# Editing a minibinder against a cupin type-2 domain protein

Our target is a cupin type-2 domain-containing protein from Pseudomonadota.

Target sequence: MKTLAHEDQPWEEWRAGVQTRMLISARNGAAQLCLFEQRVEPAAGAPTHWHPVEEVLTVITGNAEMWIDEEYSGLTAGQSLVVPAFRKHGFRNVGSDTLHVYAVLASSIFEATFEGSAEPVKRWLPAAS

Starting binder: QPLSERDFEEYFERTLARFARFLRNGKDDPASNPESRAKLRRALYKRWMRMLETGDEDLFFLN

Here is the predicted structure of the unmutated complex.
Amino acid sequence: MKTLAHEDQPWEEWRAGVQTRMLISARNGAAQLCLFEQRVEPAAGAPTHWHPVEEVLTVITGNAEMWIDEEYSGLTAGQSLVVPAFRKHGFRNVGSDTLHVYAVLASSIFEATFEGSAEPVKRWLPAAS
Amino acid sequence: QPLSERDFEEYFERTLARFARFLRNGKDDPASNPESRAKLRRALYKRWMRMLETGDEDLFFLN
Repeated sequence: MKTLAHEDQPWEEWRAGVQTRMLISARNGAAQLCLFEQRVEPAAGAPTHWHPVEEVLTVITGNAEMWIDEEYSGLTAGQSLVVPAFRKHGFRNVGSDTLHVYAVLASSIFEATFEGSAEPVKRWLPAAS
Repeated sequence: QPLSERDFEEYFERTLARFARFLRNGKDDPASNPESRAKLRRALYKRWMRMLETGDEDLFFLN
């Protein structure tokens, strides 16, 4: 059994005001799931996109506006949301402090297609042999 | 057309009004807490200036 210390993983800036840290993926032994976290500045977030797999989003601290299609809701610490596969969704930090979230995808890699883009973004593909 | 300080004030007020609809924590709500309002204003100004500098329209300004 091998454990992972989160602080050993590097932060990646995915877009303005959004820092992402990969915790578990195909890069470090997962076959079916990935787990990552984001620290999100006020007004920053993810524009409308979808995944080919189910996602769970959990707010650790802060305040988020979350949407799936045309349905909008507020989420705060201790709340989670399930996003079904292929559903258009996004989120935005609506507070004045950093928003901290965890996300799980039902795939060992990250894959997302953003509205207005023809090509998916893929991350954390396993290293070649 | 260059964006102005007035344009930022309109952006800030629109943002504040939208965010108030989704807030669950009244203690830190920018609408009723001057420190939270000042923090939000500084964060939004940083994003505004980044947009002006790069020409990049972030999701909040567009959406």

Every structure and binding outcome here comes from computation rather than experiment.

## 1. Phe19Ser

We begin in the binder's first helix with Phe19Ser. The phenylalanine rests against target residues Ala43, Arg92, Asn93 and Val94. Predicted binding after this edit improves.

The serine hydrogen-bonds to the backbone of target Val94, and binder Phe61 gains contact with target Gly45, Ala46 and Pro47. A smaller side chain may let the binder settle differently. This design becomes the template, the best so far, on which we build.

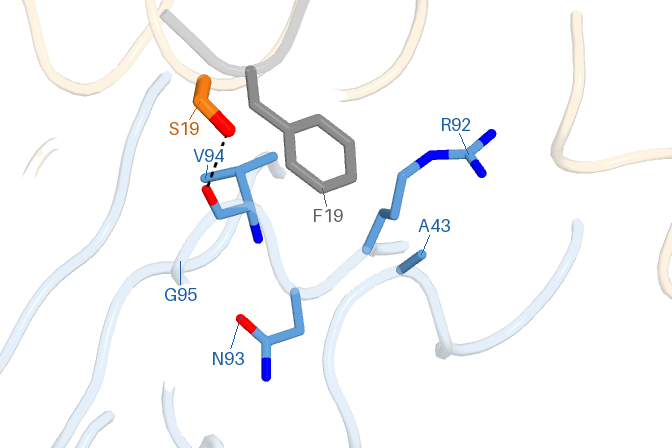
Phe19Ser, with the old side chain gray, the new one orange, and target residues including Arg92 and Val94 blue. The close-ups each come from a single predicted structure, whose polar contacts are dashed; only those that persist from model to model count as bonds in the text.

## 2. Arg18Trp

Next door, Arg18Trp replaces an arginine that lies against target Arg92, positive charge beside positive charge. With tryptophan engineered in, the target is predicted to find the binder a far looser partner.

No reliable bound arrangement emerges, so we have no contacts to read. Perhaps the rigid ring is too bulky here.

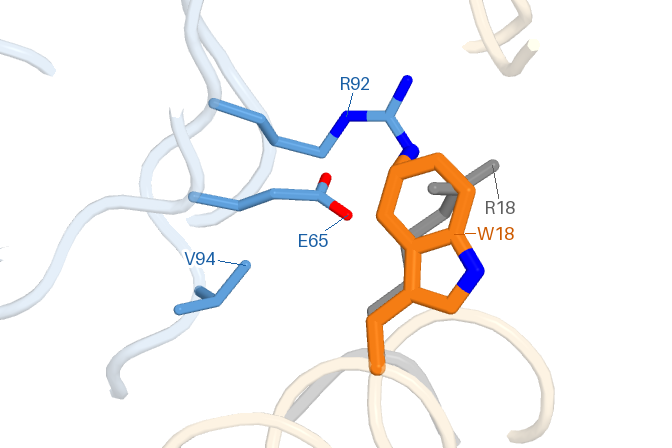
Arg18Trp beside target Glu65, Arg92 and Val94.

## 3. Asp58Ser

In the binder's tail loop, Asp58Ser changes a residue that only grazes target Ala16. Computed binding by this variant trails the template's by a wide margin.

The serine finds no lasting contact, while binder Phe22 leaves target Val94 and binder Phe61 leaves target Arg92. The aspartate may help position the loop, though its own contacts don't explain the loss.

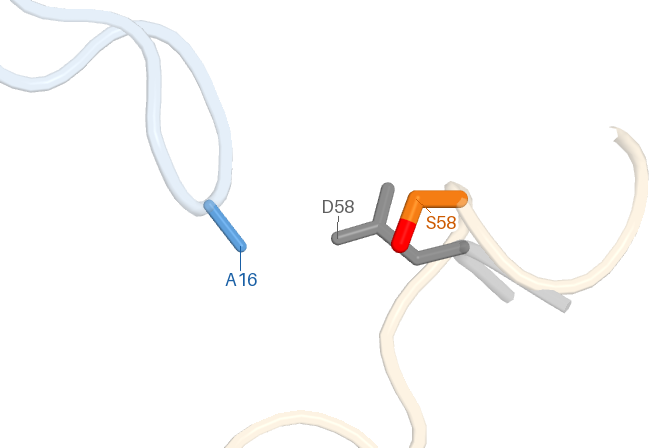
Asp58Ser with target Ala16.

## 4. Arg18Asp

Now Arg18Asp reverses the charge that sits against target Arg92. Modelled binding deteriorates sharply.

The aspartate does form a salt bridge with that arginine, but it also lies near the target's negative Glu65. Elsewhere, binder Arg47 switches its hydrogen bond from the backbone of target Ala16 to that of Pro42. We seem to have traded one repulsion for another and disturbed the fit.

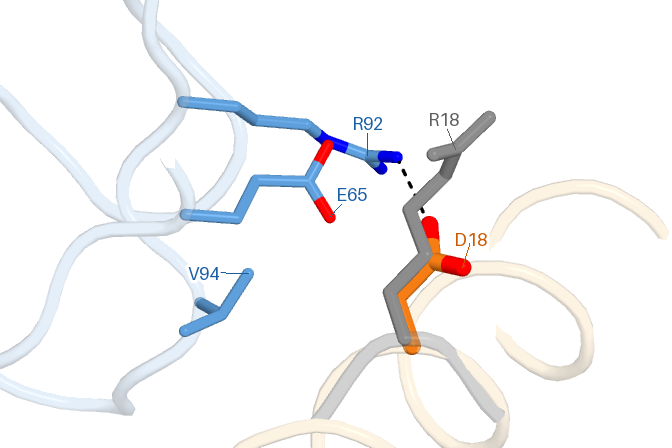
Arg18Asp with target Glu65, Arg92 and Val94.

## 5. Asp58Thr

Asp58Thr puts a branched, neutral side chain where aspartate brushes target Ala16. The target is expected to find this binder a much looser partner.

Its placement is too uncertain to interpret. Threonine, like serine, removes a negative charge, which may matter to the loop's shape.

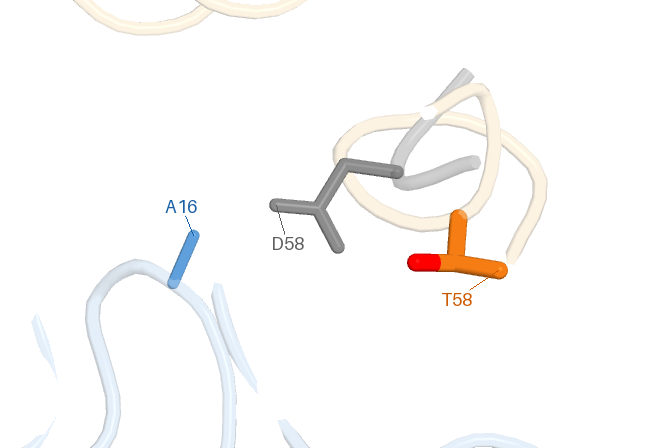
Asp58Thr with target Ala16.

## 6. Pro30Gln

Between the binder's helices, Pro30Gln replaces a proline that skims target Val94, Gly95 and Ser96. Predicted binding falls far behind the template's.

The glutamine makes hydrogen bonds to target Val94 and Ser96, yet binder Phe22 loses target Val94, and binder Phe61 loses target Gly45 and Ala46. Proline restricts the backbone, and that stiffness may be worth more than the added bonds.

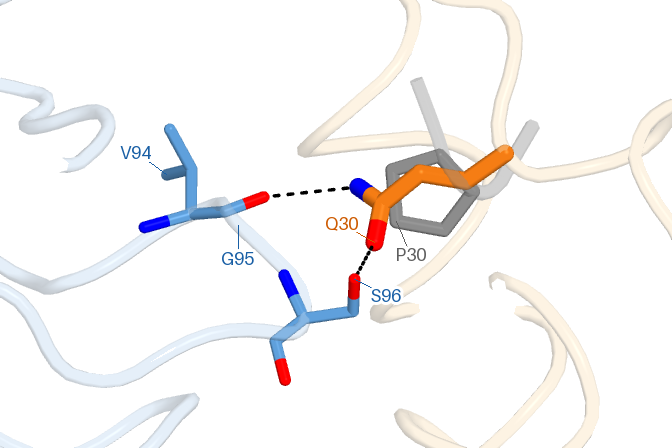
Pro30Gln alongside target Val94, Gly95 and Ser96.

## 7. Phe61Gln

Back in the tail, Phe61Gln removes a ring lying against target Gly45, Ala46, Pro47 and Arg92. Computed binding deteriorates.

The glutamine makes no persistent contact. A flexible, polar side chain is probably a poor substitute for a flat, hydrophobic face on this patch.

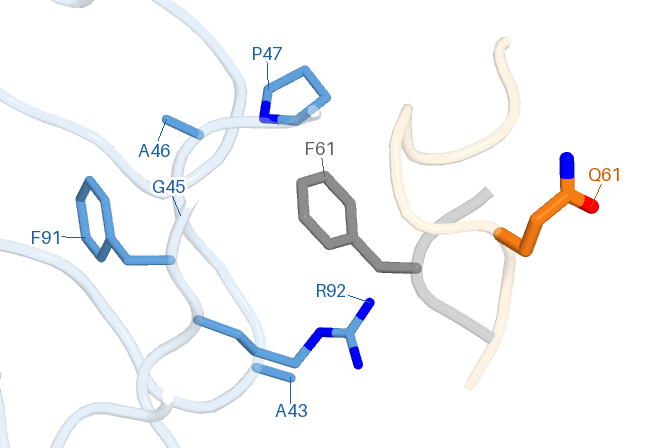
Phe61Gln with target residues including Gly45, Ala46, Pro47 and Arg92.

## 8. Ser19Met

With Ser19Met, we replace the serine that hydrogen-bonds to the target backbone at Val94. The prediction is for a far looser partner.

We get no trustworthy picture of the complex. Still, methionine and the original phenylalanine are both large and lack a hydroxyl, suggesting that this position prefers something small and polar.

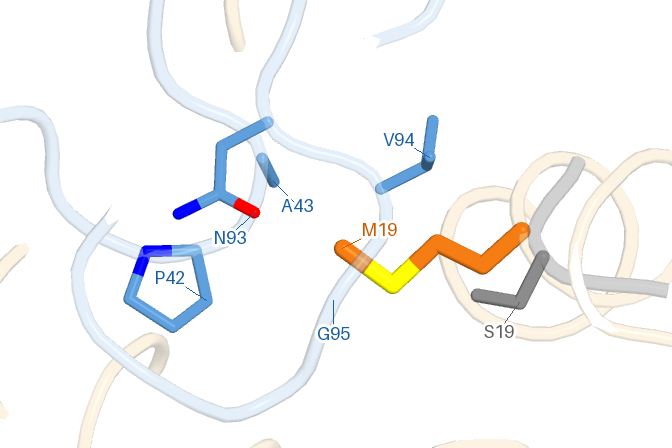
Ser19Met with target residues including Ala43, Asn93 and Val94.

## 9. Asp58Tyr

Asp58Tyr brings an aromatic ring to the tail position that lightly touches target Ala16. Modelled binding trails the template's.

The tyrosine reaches target Pro47, and binder Arg47 trades its hydrogen bond to target Ala16 for bonds to target Glu41 and Pro42. The added packing may explain why tyrosine costs less than serine or threonine, but none of these neutral residues matches aspartate.

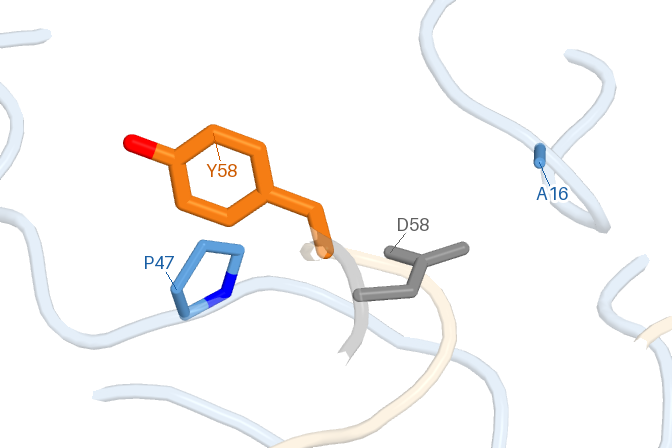
Asp58Tyr with target Ala16 and Pro47.

## 10. Arg47Val

In the second helix, Arg47Val replaces an arginine that hydrogen-bonds to the backbone of target Ala16 and leans on target Ala43 and Ala44. Predicted binding deteriorates greatly.

The binder cannot be placed with confidence. Valine presumably lacks the reach for those residues, and its side chain cannot donate a hydrogen bond.

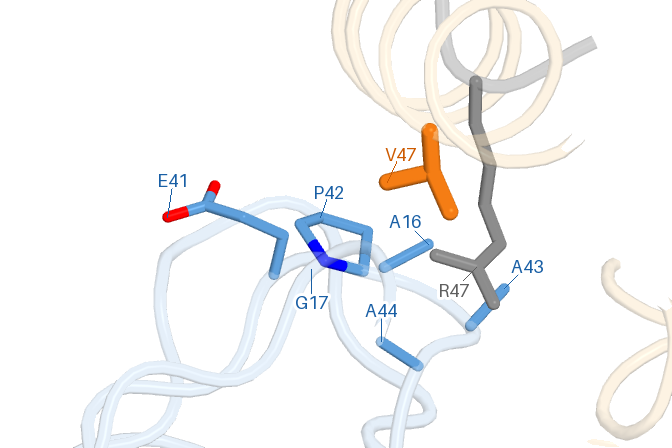
Arg47Val with target residues including Ala16, Ala43 and Ala44.

## 11. Gly26Arg

Gly26Arg adds a long, charged side chain to the loop between the helices, where glycine has no regular contact with the target. With this edit, the target is predicted to find the binder a far tighter partner.

The arginine lies against target Thr76. Binder Asp28 gains a hydrogen bond to target Asn63, while binder Arg18 and Pro30 meet target Val94 and Gly95, respectively. Some packing is lost elsewhere, but a better anchored loop plausibly outweighs that. Our template is now Phe19Ser+Gly26Arg.

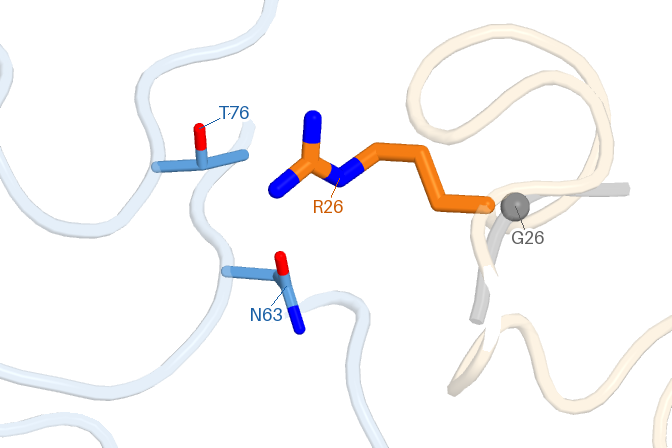
Gly26Arg with target Asn63 and Thr76.

## 12. Arg21Met

In the first helix, Arg21Met removes a charge that only just reaches target Tyr72. Computed binding lags far behind the new template's.

The methionine has no stable target contact, and the recently gained contacts of binder Arg18, Arg26 and Asp28 disappear. Arg21 may therefore support that arrangement indirectly.

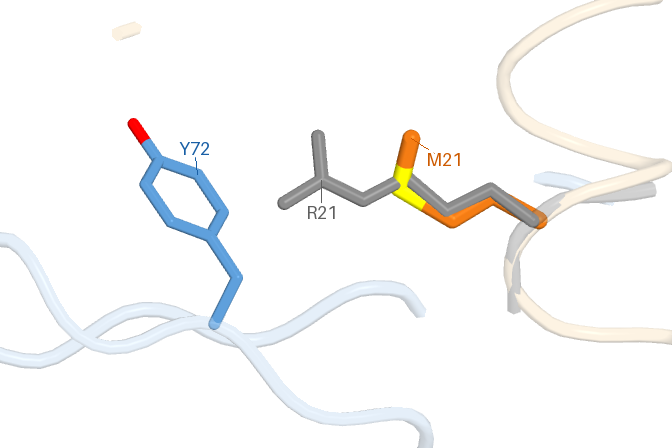
Arg21Met with target Tyr72.

## 13. Arg18Asn

Now consider Arg18Asn. In this template, the arginine forms a salt bridge with target Glu65 and touches target Arg92 and Val94. Predicted binding remains comparable.

The asparagine hydrogen-bonds to target Glu65. Losing the salt bridge may be balanced by relieving the repulsion from target Arg92. We keep the template, with its arginine.

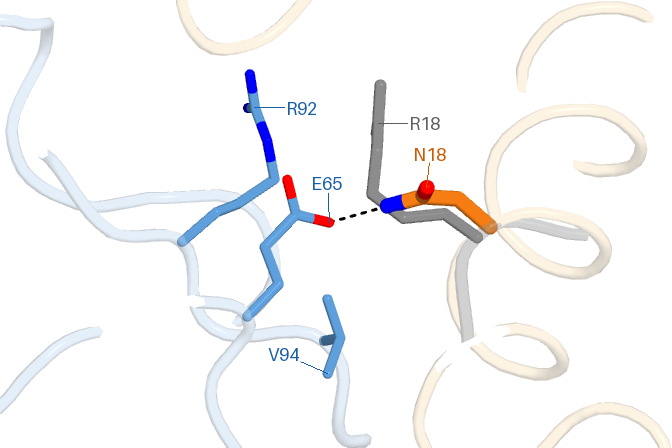
Arg18Asn beside target Glu65, Arg92 and Val94.

## 14. Phe60Leu

Phe60Leu changes a tail residue nestled against target Ala44 through Pro47, Trp67 and Arg92, with a backbone hydrogen bond to that arginine. We get a much looser predicted partner.

The leucine holds no consistent contact, and distant packing goes too, including binder Arg26 against target Thr76. Hydrophobicity alone seems insufficient, and this site probably needs the ring's shape.

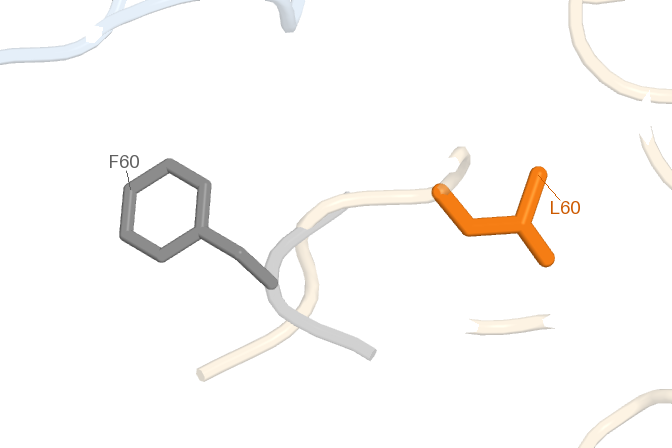
Phe60Leu, with the old binder laid onto the new pose and no target residue near enough to draw.

## 15. Phe61Gly

Phe61Gly strips away the neighbouring ring, which in this template rests on target Ala43. Modelled binding falls far short of the template's.

The glycine merely grazes target Arg92, and binder Leu40 and Leu44 both lose target Pro42. Less packing and a floppier tail may together unsettle the second helix.

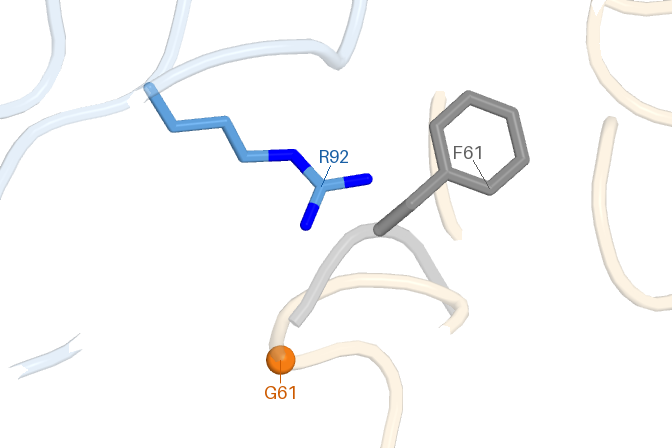
Phe61Gly with target Arg92, the old binder laid onto the new pose.

## 16. Phe60Met

Phe60Met puts a flexible, hydrophobic chain where the ring meets target Ala44 through Pro47, Trp67 and Arg92. Computed binding deteriorates severely.

Methionine keeps much of that packing but misses target Ala44, Trp67 and the backbone hydrogen bond. Binder Arg18 also loses its salt bridge to target Glu65. As with leucine, the likely problem is the missing aromatic surface.

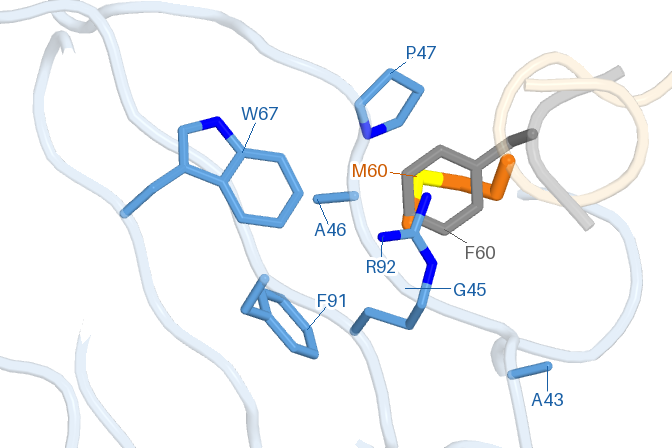
Phe60Met with target residues including Pro47, Trp67 and Arg92.

## 17. Ser36His

In the second helix, Ser36His enlarges a residue in glancing contact with target Ser96. The target is expected to find this design a far looser partner.

The histidine hydrogen-bonds to that serine, but binder Leu23, Asp28 and Pro30 lose their contacts with target Val94, Asn63 and Gly95, respectively. Making room for the ring may displace the binder's central loop.

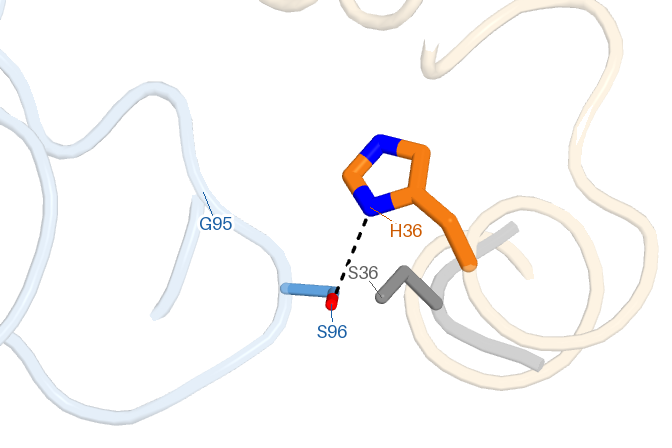
Ser36His with target Gly95 and Ser96.

## What this target wants

Our best design is Phe19Ser+Gly26Arg, with a confidently modelled interface and far better predicted binding than the start.

Final binder: QPLSERDFEEYFERTLARSARFLRNRKDDPASNPESRAKLRRALYKRWMRMLETGDEDLFFLN

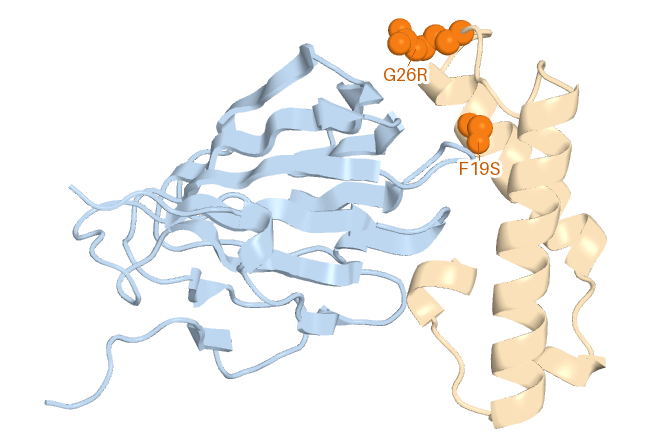
The final complex, with the target pale blue, the binder pale orange, and the changed side chains, Ser19 and Arg26, as orange spheres.

The predictions favor phenylalanines at binder positions 60 and 61, covering the target stretch from Ala43 to Pro47, with Phe60 also reaching target Trp67 and Arg92. They favor a small hydrogen-bonding residue at 19, facing target Val94, and arginines at 26 and 47, reaching target Thr76 and Ala16. Position 18, between the target's oppositely charged Glu65 and Arg92, accepts arginine or asparagine, while aspartate and tryptophan fare badly on the earlier template. Binder Phe22, Leu23, Leu40 and Leu44 add hydrophobic packing, and Lys39 pairs with target Asp97, though no edit tests these directly.

The predictions also favor keeping binder Arg21, Pro30, Ser36 and Asp58, however modest their contacts look. They warn against bulk at 19, against removing the tail's rings, and against gaining a local hydrogen bond or salt bridge at the expense of the wider fit.